The target, a RES domain-containing protein from Mycobacteriales: MEPIEVNAGGFYLRALRVDDRIDDTAATGEILGLTPERALARIDEFTRGWAEETELSWAVCAQTDVTCLAIITYDVGRDDLTLAASPAHAEPDEEFAGPFAAIERFVVATYRQDE

The starting nanobody (VHH): EVQLVESGGGLVQPGGSLRLSCAASGFTSYLGYYIGWVRRAPGKGEELVARINLRSGYTSYADSVKGRFTISADISKNTAYLQMNSLRVEDTAVYYCARISPIIIGGNELFDYWGQGTLVTVSS

The predicted pose of the binder on its target:
């Protein structure tokens, strides 16, 4: 499937990417605790996850900024939704509650419509 | 407020069985949350022995208990169960029910709510 972008108040949620305009490698490494090489590989896995509809992923950004602040992932087979943040965020559960809830609504609407 | 209440601990002989229960209340959403059983033996660290996603039913187990312990849930009662079979002396511990948050910080899982614990003693 093609990546789905989501607006959540002051946040914009987009696919992780590496191109001439946006390079999420450094942020992904910091958020997930990975080396640059492993972070780049992880972004490739995220891209395949969208294409195969096996693992959906979002970079959480402020509306006016391309910087990835957190990563939300949904494992379709396990029905497993997580948000990852670096230790620099003292209370990511409060800071990113809006984005997390927006993705939760998307997942419910897409995969659990009868529940 | 989230509350977790364990029950079902006791004294049992090696090879015996026990069933632990964890009654949960106060959850506003089950998406991404797991209920887990963590055990703590005297002089040893904590071990997550089993966890279940209450919505999907997906489970995972520590290698030390695979094939002997089974975690299950009854969503209508907001209760998770740990069936412990073929118990061994080394399974002696206080067993805690805990909620596992979907938030991961620095690669570490967060256990955001804990029960009081229930003692399981395996002794001849």
């Amino acid at each position: 499937m093609e990546p789905i972008e989501v607006n959540a108040g002051g946040f914009y949620l987009r696919a992780l990417r590496v191109d001439d305009r946006i390079d999420d490698t450094a942020a992904t490494g910091e958020i997930l605790g990975l080396t640059p090489e492993r972070a780049l590989a992880r972004i490739d896995e995220f891209t395949r996850g969208w294409a195969e509809e096996t693992e959906l992923s979002w970079a959480v950004c402020a509306q006016t900024d391309v910087t990835c602040l957190a990563i939300i992932t949904y494992d379709v087979g396990r029905d497993d939704l997580t948000l990852a943040a670096s230790p620099a965020h003292a209370e990511p559960d409060e800071e990113f509650a809006g984005p997390f809830a927006a993705i939760e609504r998307f997942v419910v609407a897409t995969y659990r419509q009868d529940e | 407020e989230v509350q977790l209440v364990e029950s079902g601990g006791g004294l049992v002989q090696p090879g015996g069985s026990l069933r632990l229960s964890c009654a949960a209340s106060g959850f506003t959403s089950y998406l991404g949350y797991y209920i887990g059983w963590v055990r703590r033996a005297p002089g040893k660290g904590e071990e997550l022995v089993a966890r279940i996603n209450l919505r999907s039913g997906y489970t995972s187990y520590a290698d030390s208990v695979k094939g002997r312990f089974t975690i299950s849930a009854d969503i209508s009662k907001n209760t998770a169960y740990l069936q412990m079979n073929s118990l061994r002396v080394e399974d002696t511990a206080v067993y805690y029910c805990a909620r596992i948050s979907p938030i991961i910080i620095g690669g570490n899982e967060l256990f955001d709510y804990w029960g009081q614990g229930t003692l399981v003693t395996v002794s001849s």

Residues are numbered sequentially along each chain, not by an antibody scheme. Every structure and binding outcome here came from prediction, and nothing was measured.

The site centred on a target strand running from D79 to A85, with R78 in the loop just before it. Beside the strand lay helical residues, including P92, D93, F100 and E104, and the target's tail ending in E115. The binder's CDR3 ran along the strand, with P102, I104 and G106 making backbone-to-backbone hydrogen bonds to target L83 and A85. CDR2 met the charged end of the site at R78, D79 and E115, while CDR1 touched D80, L81 and E104. Each variant was built on, and compared with, the best design so far, called the template.

## Variant 1: L31F

With L31F in CDR1, the nanobody was expected to bind about as well as the starting design. Leucine had rested against target L81 and E104, and the larger ring also reached Y74, D79, V107 and R112. However, binder R55 lost its salt bridge to target E115, which may have offset the extra packing. The change was not kept.

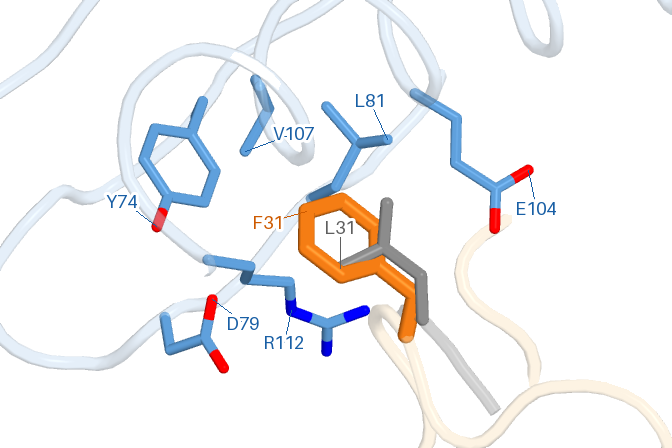
L31F, with the old side chain in gray, the new one in orange, and target Y74, D79, L81, E104, V107 and R112 in blue. Each close-up shows one of several predicted models, with close polar atoms joined by dashes; the text follows the consensus of the predictions, so the two can differ.

## Variant 2: Y30P

Y30P, one position earlier in CDR1, was expected to make a stronger binder. The tyrosine had made no steady contact with the target, whereas proline sat against V108 on a target helix and its backbone hydrogen-bonded to R112. Proline restricts the backbone, so it may also have held the loop in a shape suited to this surface. This variant became the template.

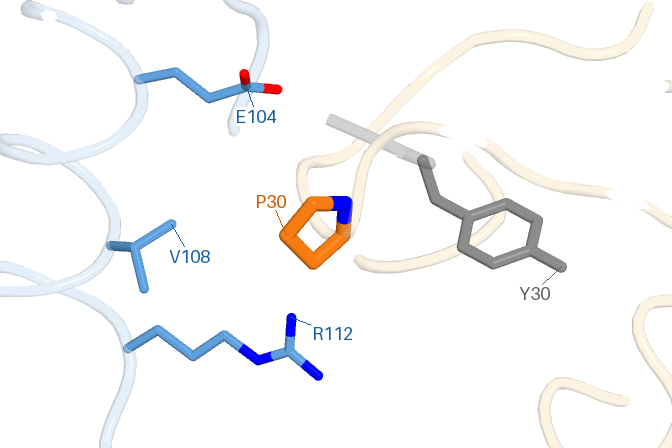
Y30P beside target E104, V108 and R112.

## Variant 3: Y58R

The CDR2 change Y58R gave a weaker predicted binder. Tyrosine had both lain against target R78 and hydrogen-bonded to it. Arginine still touched R78, but replaced the hydrogen bond with a probably repulsive pairing of positive charges. Binder N53 and S56 also lost their bonds to the R78 backbone, and a new hydrogen bond from binder Y34 to target D80 apparently did not compensate.

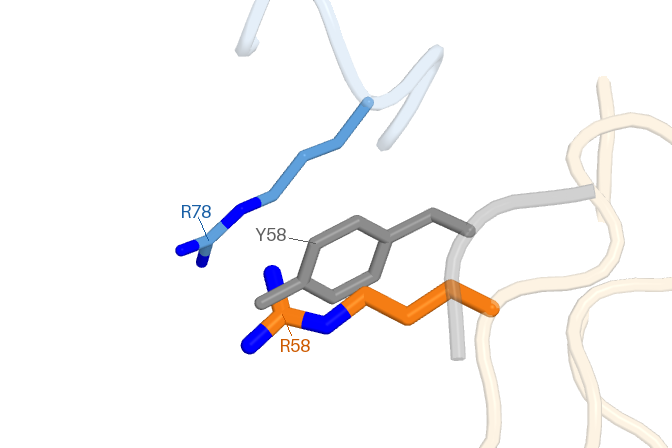
Y58R next to target R78.

## Variant 4: Y58Q

The Y58Q variant was expected to be a far weaker binder. No reliable pose emerged, so the glutamine's contacts could not be described. An amide can form hydrogen bonds but offers much less flat surface than tyrosine, which suggested that polarity alone could not replace the ring lying against target R78.

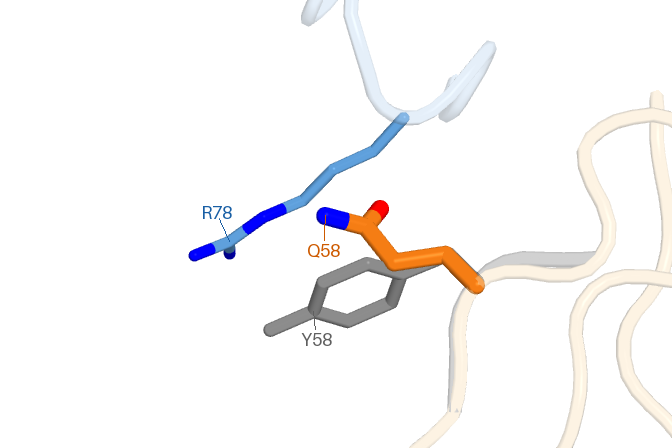
Y58Q laid onto the template's pose, with target R78.

## Variant 5: N53Y

Predicted binding fell sharply with N53Y, also in CDR2. The small asparagine had hydrogen-bonded to the target backbone at R78 and D79, and the tyrosine variant could not be placed on the target with confidence. A bulky ring probably could not fit so close to the main chain or reproduce the amide's bonds.

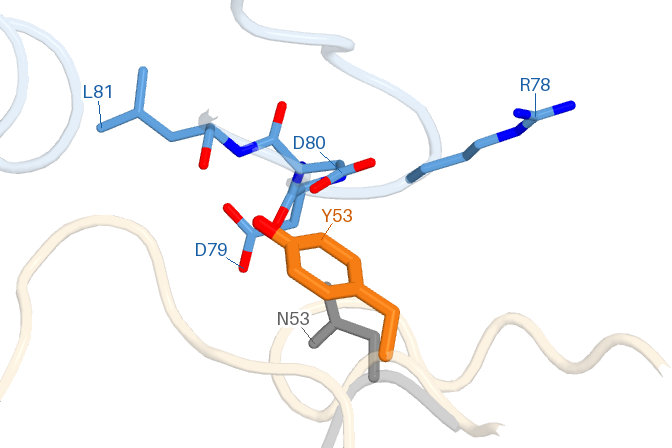
N53Y superposed on the template's pose, with target R78, D79, D80 and L81.

## Variant 6: G106M

In CDR3, G106M was expected to give a weaker binder. Glycine had made a main-chain hydrogen bond with target A85, at the end of the strand. Methionine touched target P87 but lacked that bond, and binder S29 also lost its hydrogen bond to target E104. Accommodating the long side chain may have pulled the loop off the strand's end.

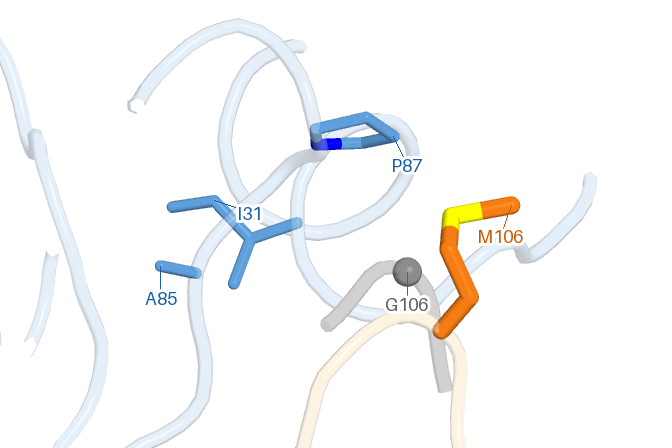
G106M with target I31, A85 and P87.

## Variant 7: I100S

A weaker binder was also predicted for I100S, near the base of CDR3. Neither isoleucine nor serine made steady contact with the target, so the contacts did not explain the result. One possibility was that the hydrophobic side chain supported the loop from within the nanobody.

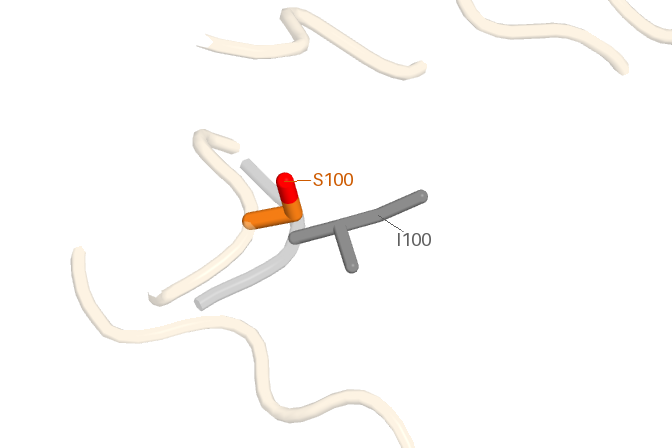
I100S, with no target residue close enough to be drawn.

## Variant 8: Y58M

Y58M was expected to be a weaker binder than the template. The pose shifted, and methionine lay against target L81 instead of engaging R78 as tyrosine had. Binder R51 gained a salt bridge to target D80, but S29 lost its bond to target E104, and L31 came away from target L81 and V108. Together with the arginine and glutamine variants, this suggested that tyrosine's combination of ring and hydroxyl helped seat the nanobody on R78.

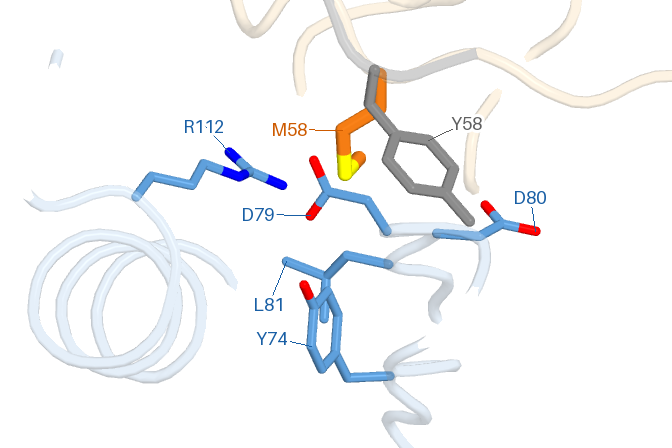
Y58M, with the old binder laid onto the new pose, and target Y74, D79, D80, L81 and R112.

## Variant 9: G106R

Binding was predicted to weaken with G106R. Like methionine, arginine reached target P87 and gave up glycine's backbone bond to A85. Its CDR3 neighbours were disturbed too: I104 lost contact with target A84, and I105 moved from target P92 to A85. Since a charged and a nonpolar side chain behaved alike, size seemed a likelier cause than charge.

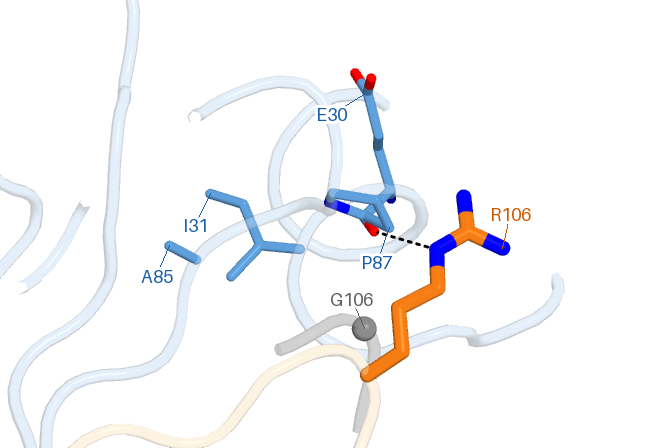
G106R with target E30, I31, A85 and P87.

## Variant 10: I104F

I104F, in the middle of CDR3, was expected to produce a weaker binder. Isoleucine had covered target T82 and A84 while its backbone bonded to L83 and A85. The phenylalanine variant's pose was too uncertain to assign contacts. A large ring may have been hard to seat over the strand while the two backbones stayed paired.

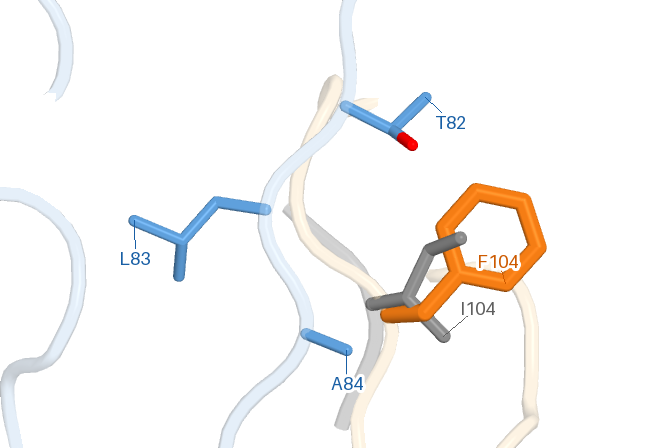
I104F with target T82, L83 and A84.

## Variant 11: R55K

The CDR2 change R55K yielded a weaker predicted binder. In this template, arginine had lain against target R112 despite their like charges, whereas lysine only grazed target E115. Binder N53 and S56 lost their bonds to the backbone of target R78, and binder R51 came near that residue's positive charge. Keeping the charge at position 55 was apparently insufficient, perhaps because arginine's flat guanidinium group can stack in a way lysine's amine cannot.

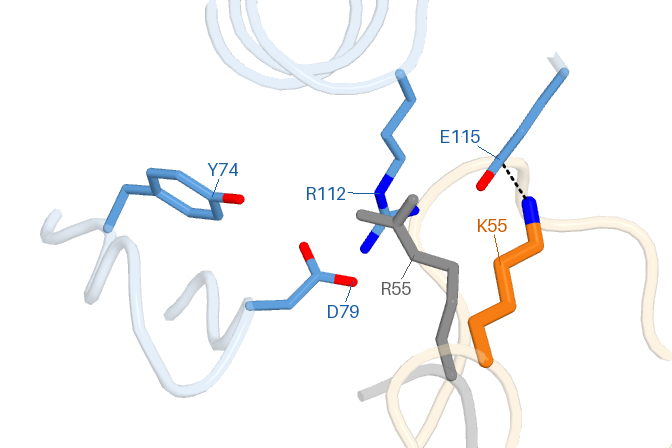
R55K with target Y74, D79, R112 and E115.

## Variant 12: Y34R

With Y34R in CDR1, the nanobody was expected to be a far stronger binder. Tyrosine had simply leaned on target D80. Arginine kept that contact and added a salt bridge to the carboxylate, and binder N53 gained a hydrogen bond to D80 as well. Giving this acidic residue a complementary charge and another polar partner probably accounted for the gain. Y34R joined Y30P in the template.

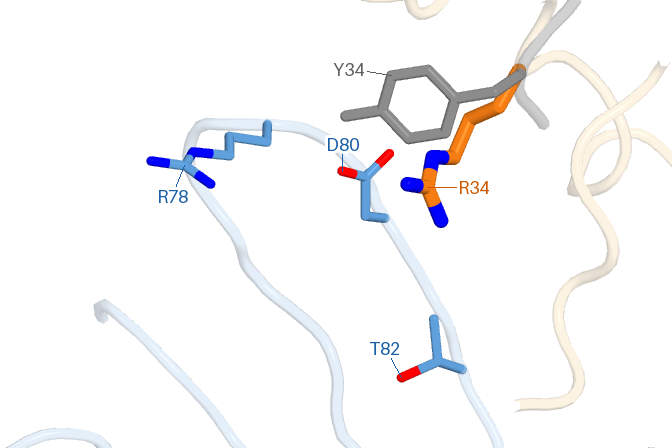
Y34R with target R78, D80 and T82.

## Variant 13: I103L

I103L in CDR3 left predicted binding essentially unchanged. Leucine kept isoleucine's contacts with target L83 and D93 and added P92, while binder I105 lost its own contact with P92. The loop seemed to have redistributed much the same hydrophobic packing between two side chains. The template retained isoleucine.

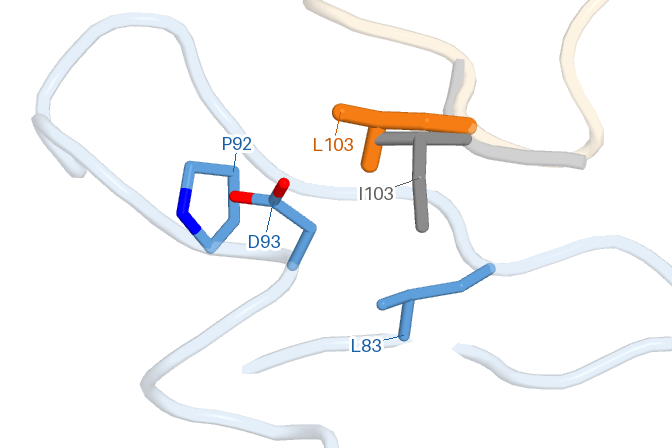
I103L with target L83, P92 and D93.

## Variant 14: L31F

Made on the template carrying P30 and R34, L31F was expected to give a far stronger binder. Leucine had touched target L81, E104 and V107. Phenylalanine kept these and added Y74, V108 and R112, spanning the largely hydrophobic surface between strands and helix.

The same change had been neutral in the starting design, where it cost binder R55 a salt bridge, and no such loss occurred here. P30 or R34 may have positioned CDR1 to use the ring better, but no variant separated their roles in this. F31 was carried forward.

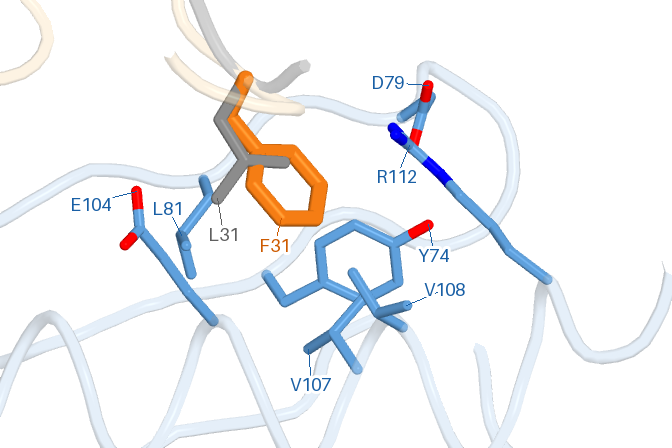
L31F among target Y74, L81, E104, V107, V108 and R112.

## Variant 15: G106A

G106A was expected to be a binder on a par with the new template. Alanine preserved the main-chain bond to target A85, added another to target I31 and touched P87, while binder I105 shifted from target P92 to A85. A methyl group thus seemed small enough to leave the strand pairing intact, though the added contacts brought no clear benefit. Glycine stayed.

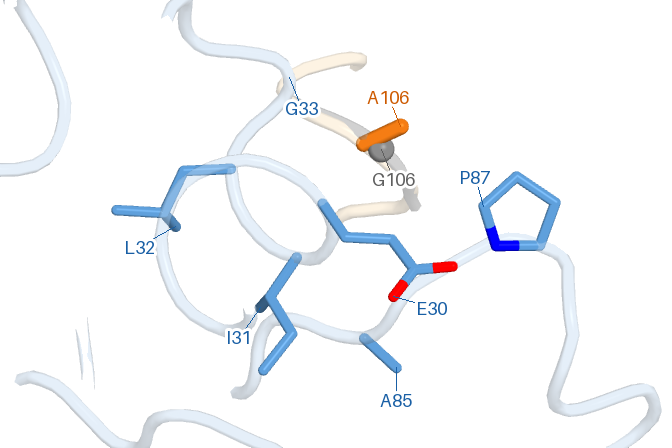
G106A with target E30, I31, L32, G33, A85 and P87.

## Variant 16: G106L

For G106L, the prediction was a weaker binder. Leucine reached target G33 and P87, but the backbone bond to A85 was gone. Binder P102 gained contact with target F100, I105 again traded P92 for A85, and binder R55 lost a salt bridge to target D79. Every side chain larger than alanine tried here had broken the A85 bond, making that the likeliest shared cause.

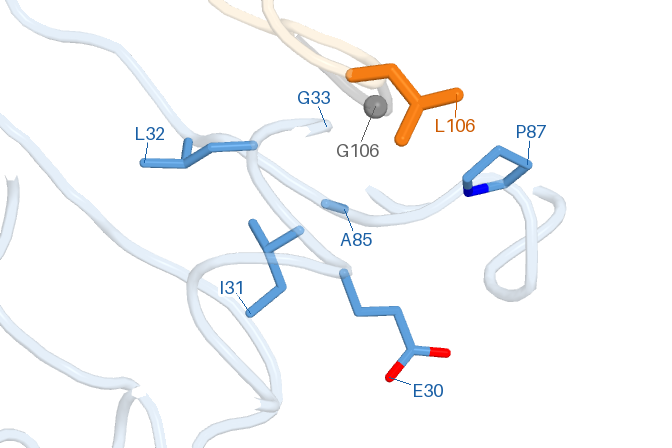
G106L near target E30, I31, L32, G33, A85 and P87.

## Variant 17: R55F

The R55F variant was expected to be a weaker binder. By this stage, arginine formed salt bridges with target D79 and E115 while lying against R112. Phenylalanine kept only the R112 contact, and the bridge between binder R34 and target D80 was lost too. Pairing with the two acidic residues apparently outweighed any repulsion between the arginines.

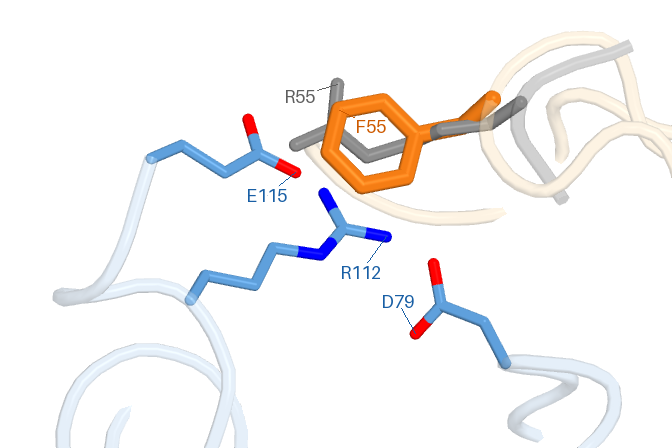
R55F with target D79, R112 and E115.

## Variant 18: P30M

Back in CDR1, P30M weakened the predicted binding. Methionine retained both the packing against target V108 and the backbone hydrogen bond to R112, so the contacts offered no explanation. Proline had now outranked both tyrosine and methionine, consistent with a benefit from its restraint of the loop.

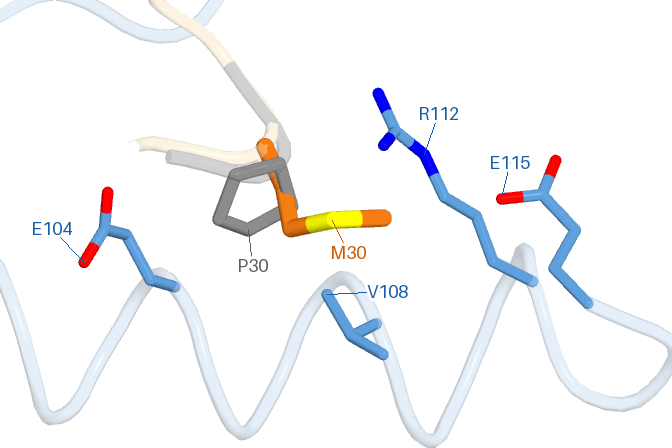
P30M with target E104, V108, R112 and E115.

## Variant 19: I104L

I104L was expected to make the binder neither appreciably stronger nor weaker. Leucine reproduced isoleucine's packing over target T82 and A84 and its backbone bonds to L83 and A85. Set beside the phenylalanine variant, this suggested that a medium aliphatic side chain mattered more than its exact branching. The change was not adopted.

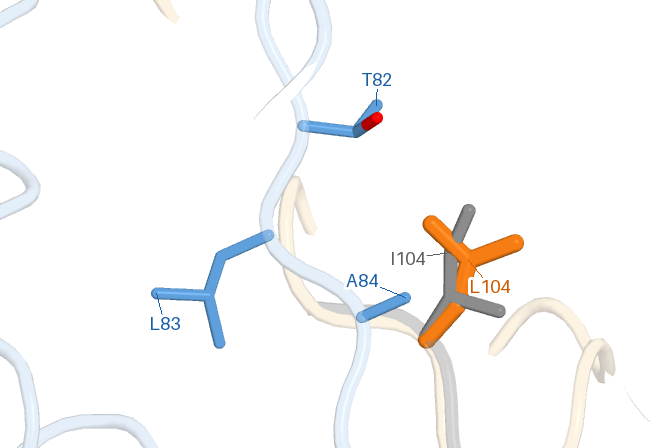
I104L with target T82, L83 and A84.

## The final design and what the target wants

The best design overall was variant 14, carrying Y30P, L31F and Y34R. It was expected to be a far stronger binder than the start, and its interface was predicted with confidence.

Its sequence: EVQLVESGGGLVQPGGSLRLSCAASGFTSPFGYRIGWVRRAPGKGEELVARINLRSGYTSYADSVKGRFTISADISKNTAYLQMNSLRVEDTAVYYCARISPIIIGGNELFDYWGQGTLVTVSS

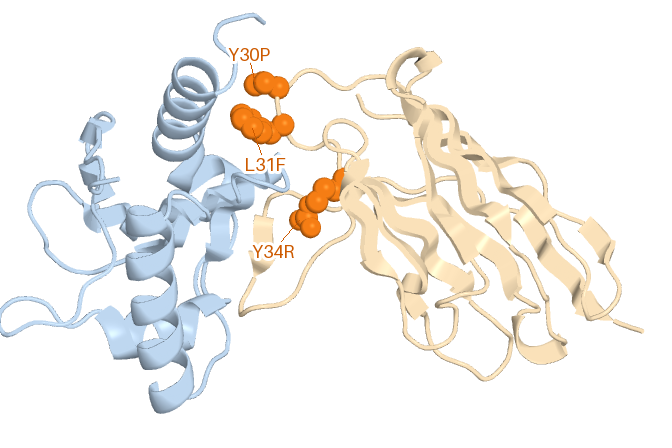
The whole final complex, with the target in pale blue, the binder in pale orange, and the side chains changed by Y30P, L31F and Y34R as orange spheres.

In CDR1, the predictions favored proline at 30 against target V108 and arginine at 34 to pair with target D80. With those in place, they favored phenylalanine at 31, bridging target Y74 and L81 to the helix at V107 and V108. Binder S29 supplied a hydrogen bond to target E104, though it was never varied.

In CDR2, they favored closely matched polar chemistry: a compact asparagine at 53 for the target backbone and D80, arginine at 55 for target D79 and E115, and tyrosine at 58 against target R78. They argued against tyrosine at 53, lysine or phenylalanine at 55, and exchanging the ring at 58 for a flexible side chain, whether charged, polar or nonpolar.

In CDR3, they favored residues that kept the backbone paired with target L83 and A85. That meant isoleucine or leucine at 103 and 104 and glycine or alanine at 106, with isoleucine preferred to serine at 100 despite its lack of steady target contact. What they disfavored along this strand was added bulk, whether a ring at 104 or a large side chain at 106 that gained packing at the cost of a backbone hydrogen bond.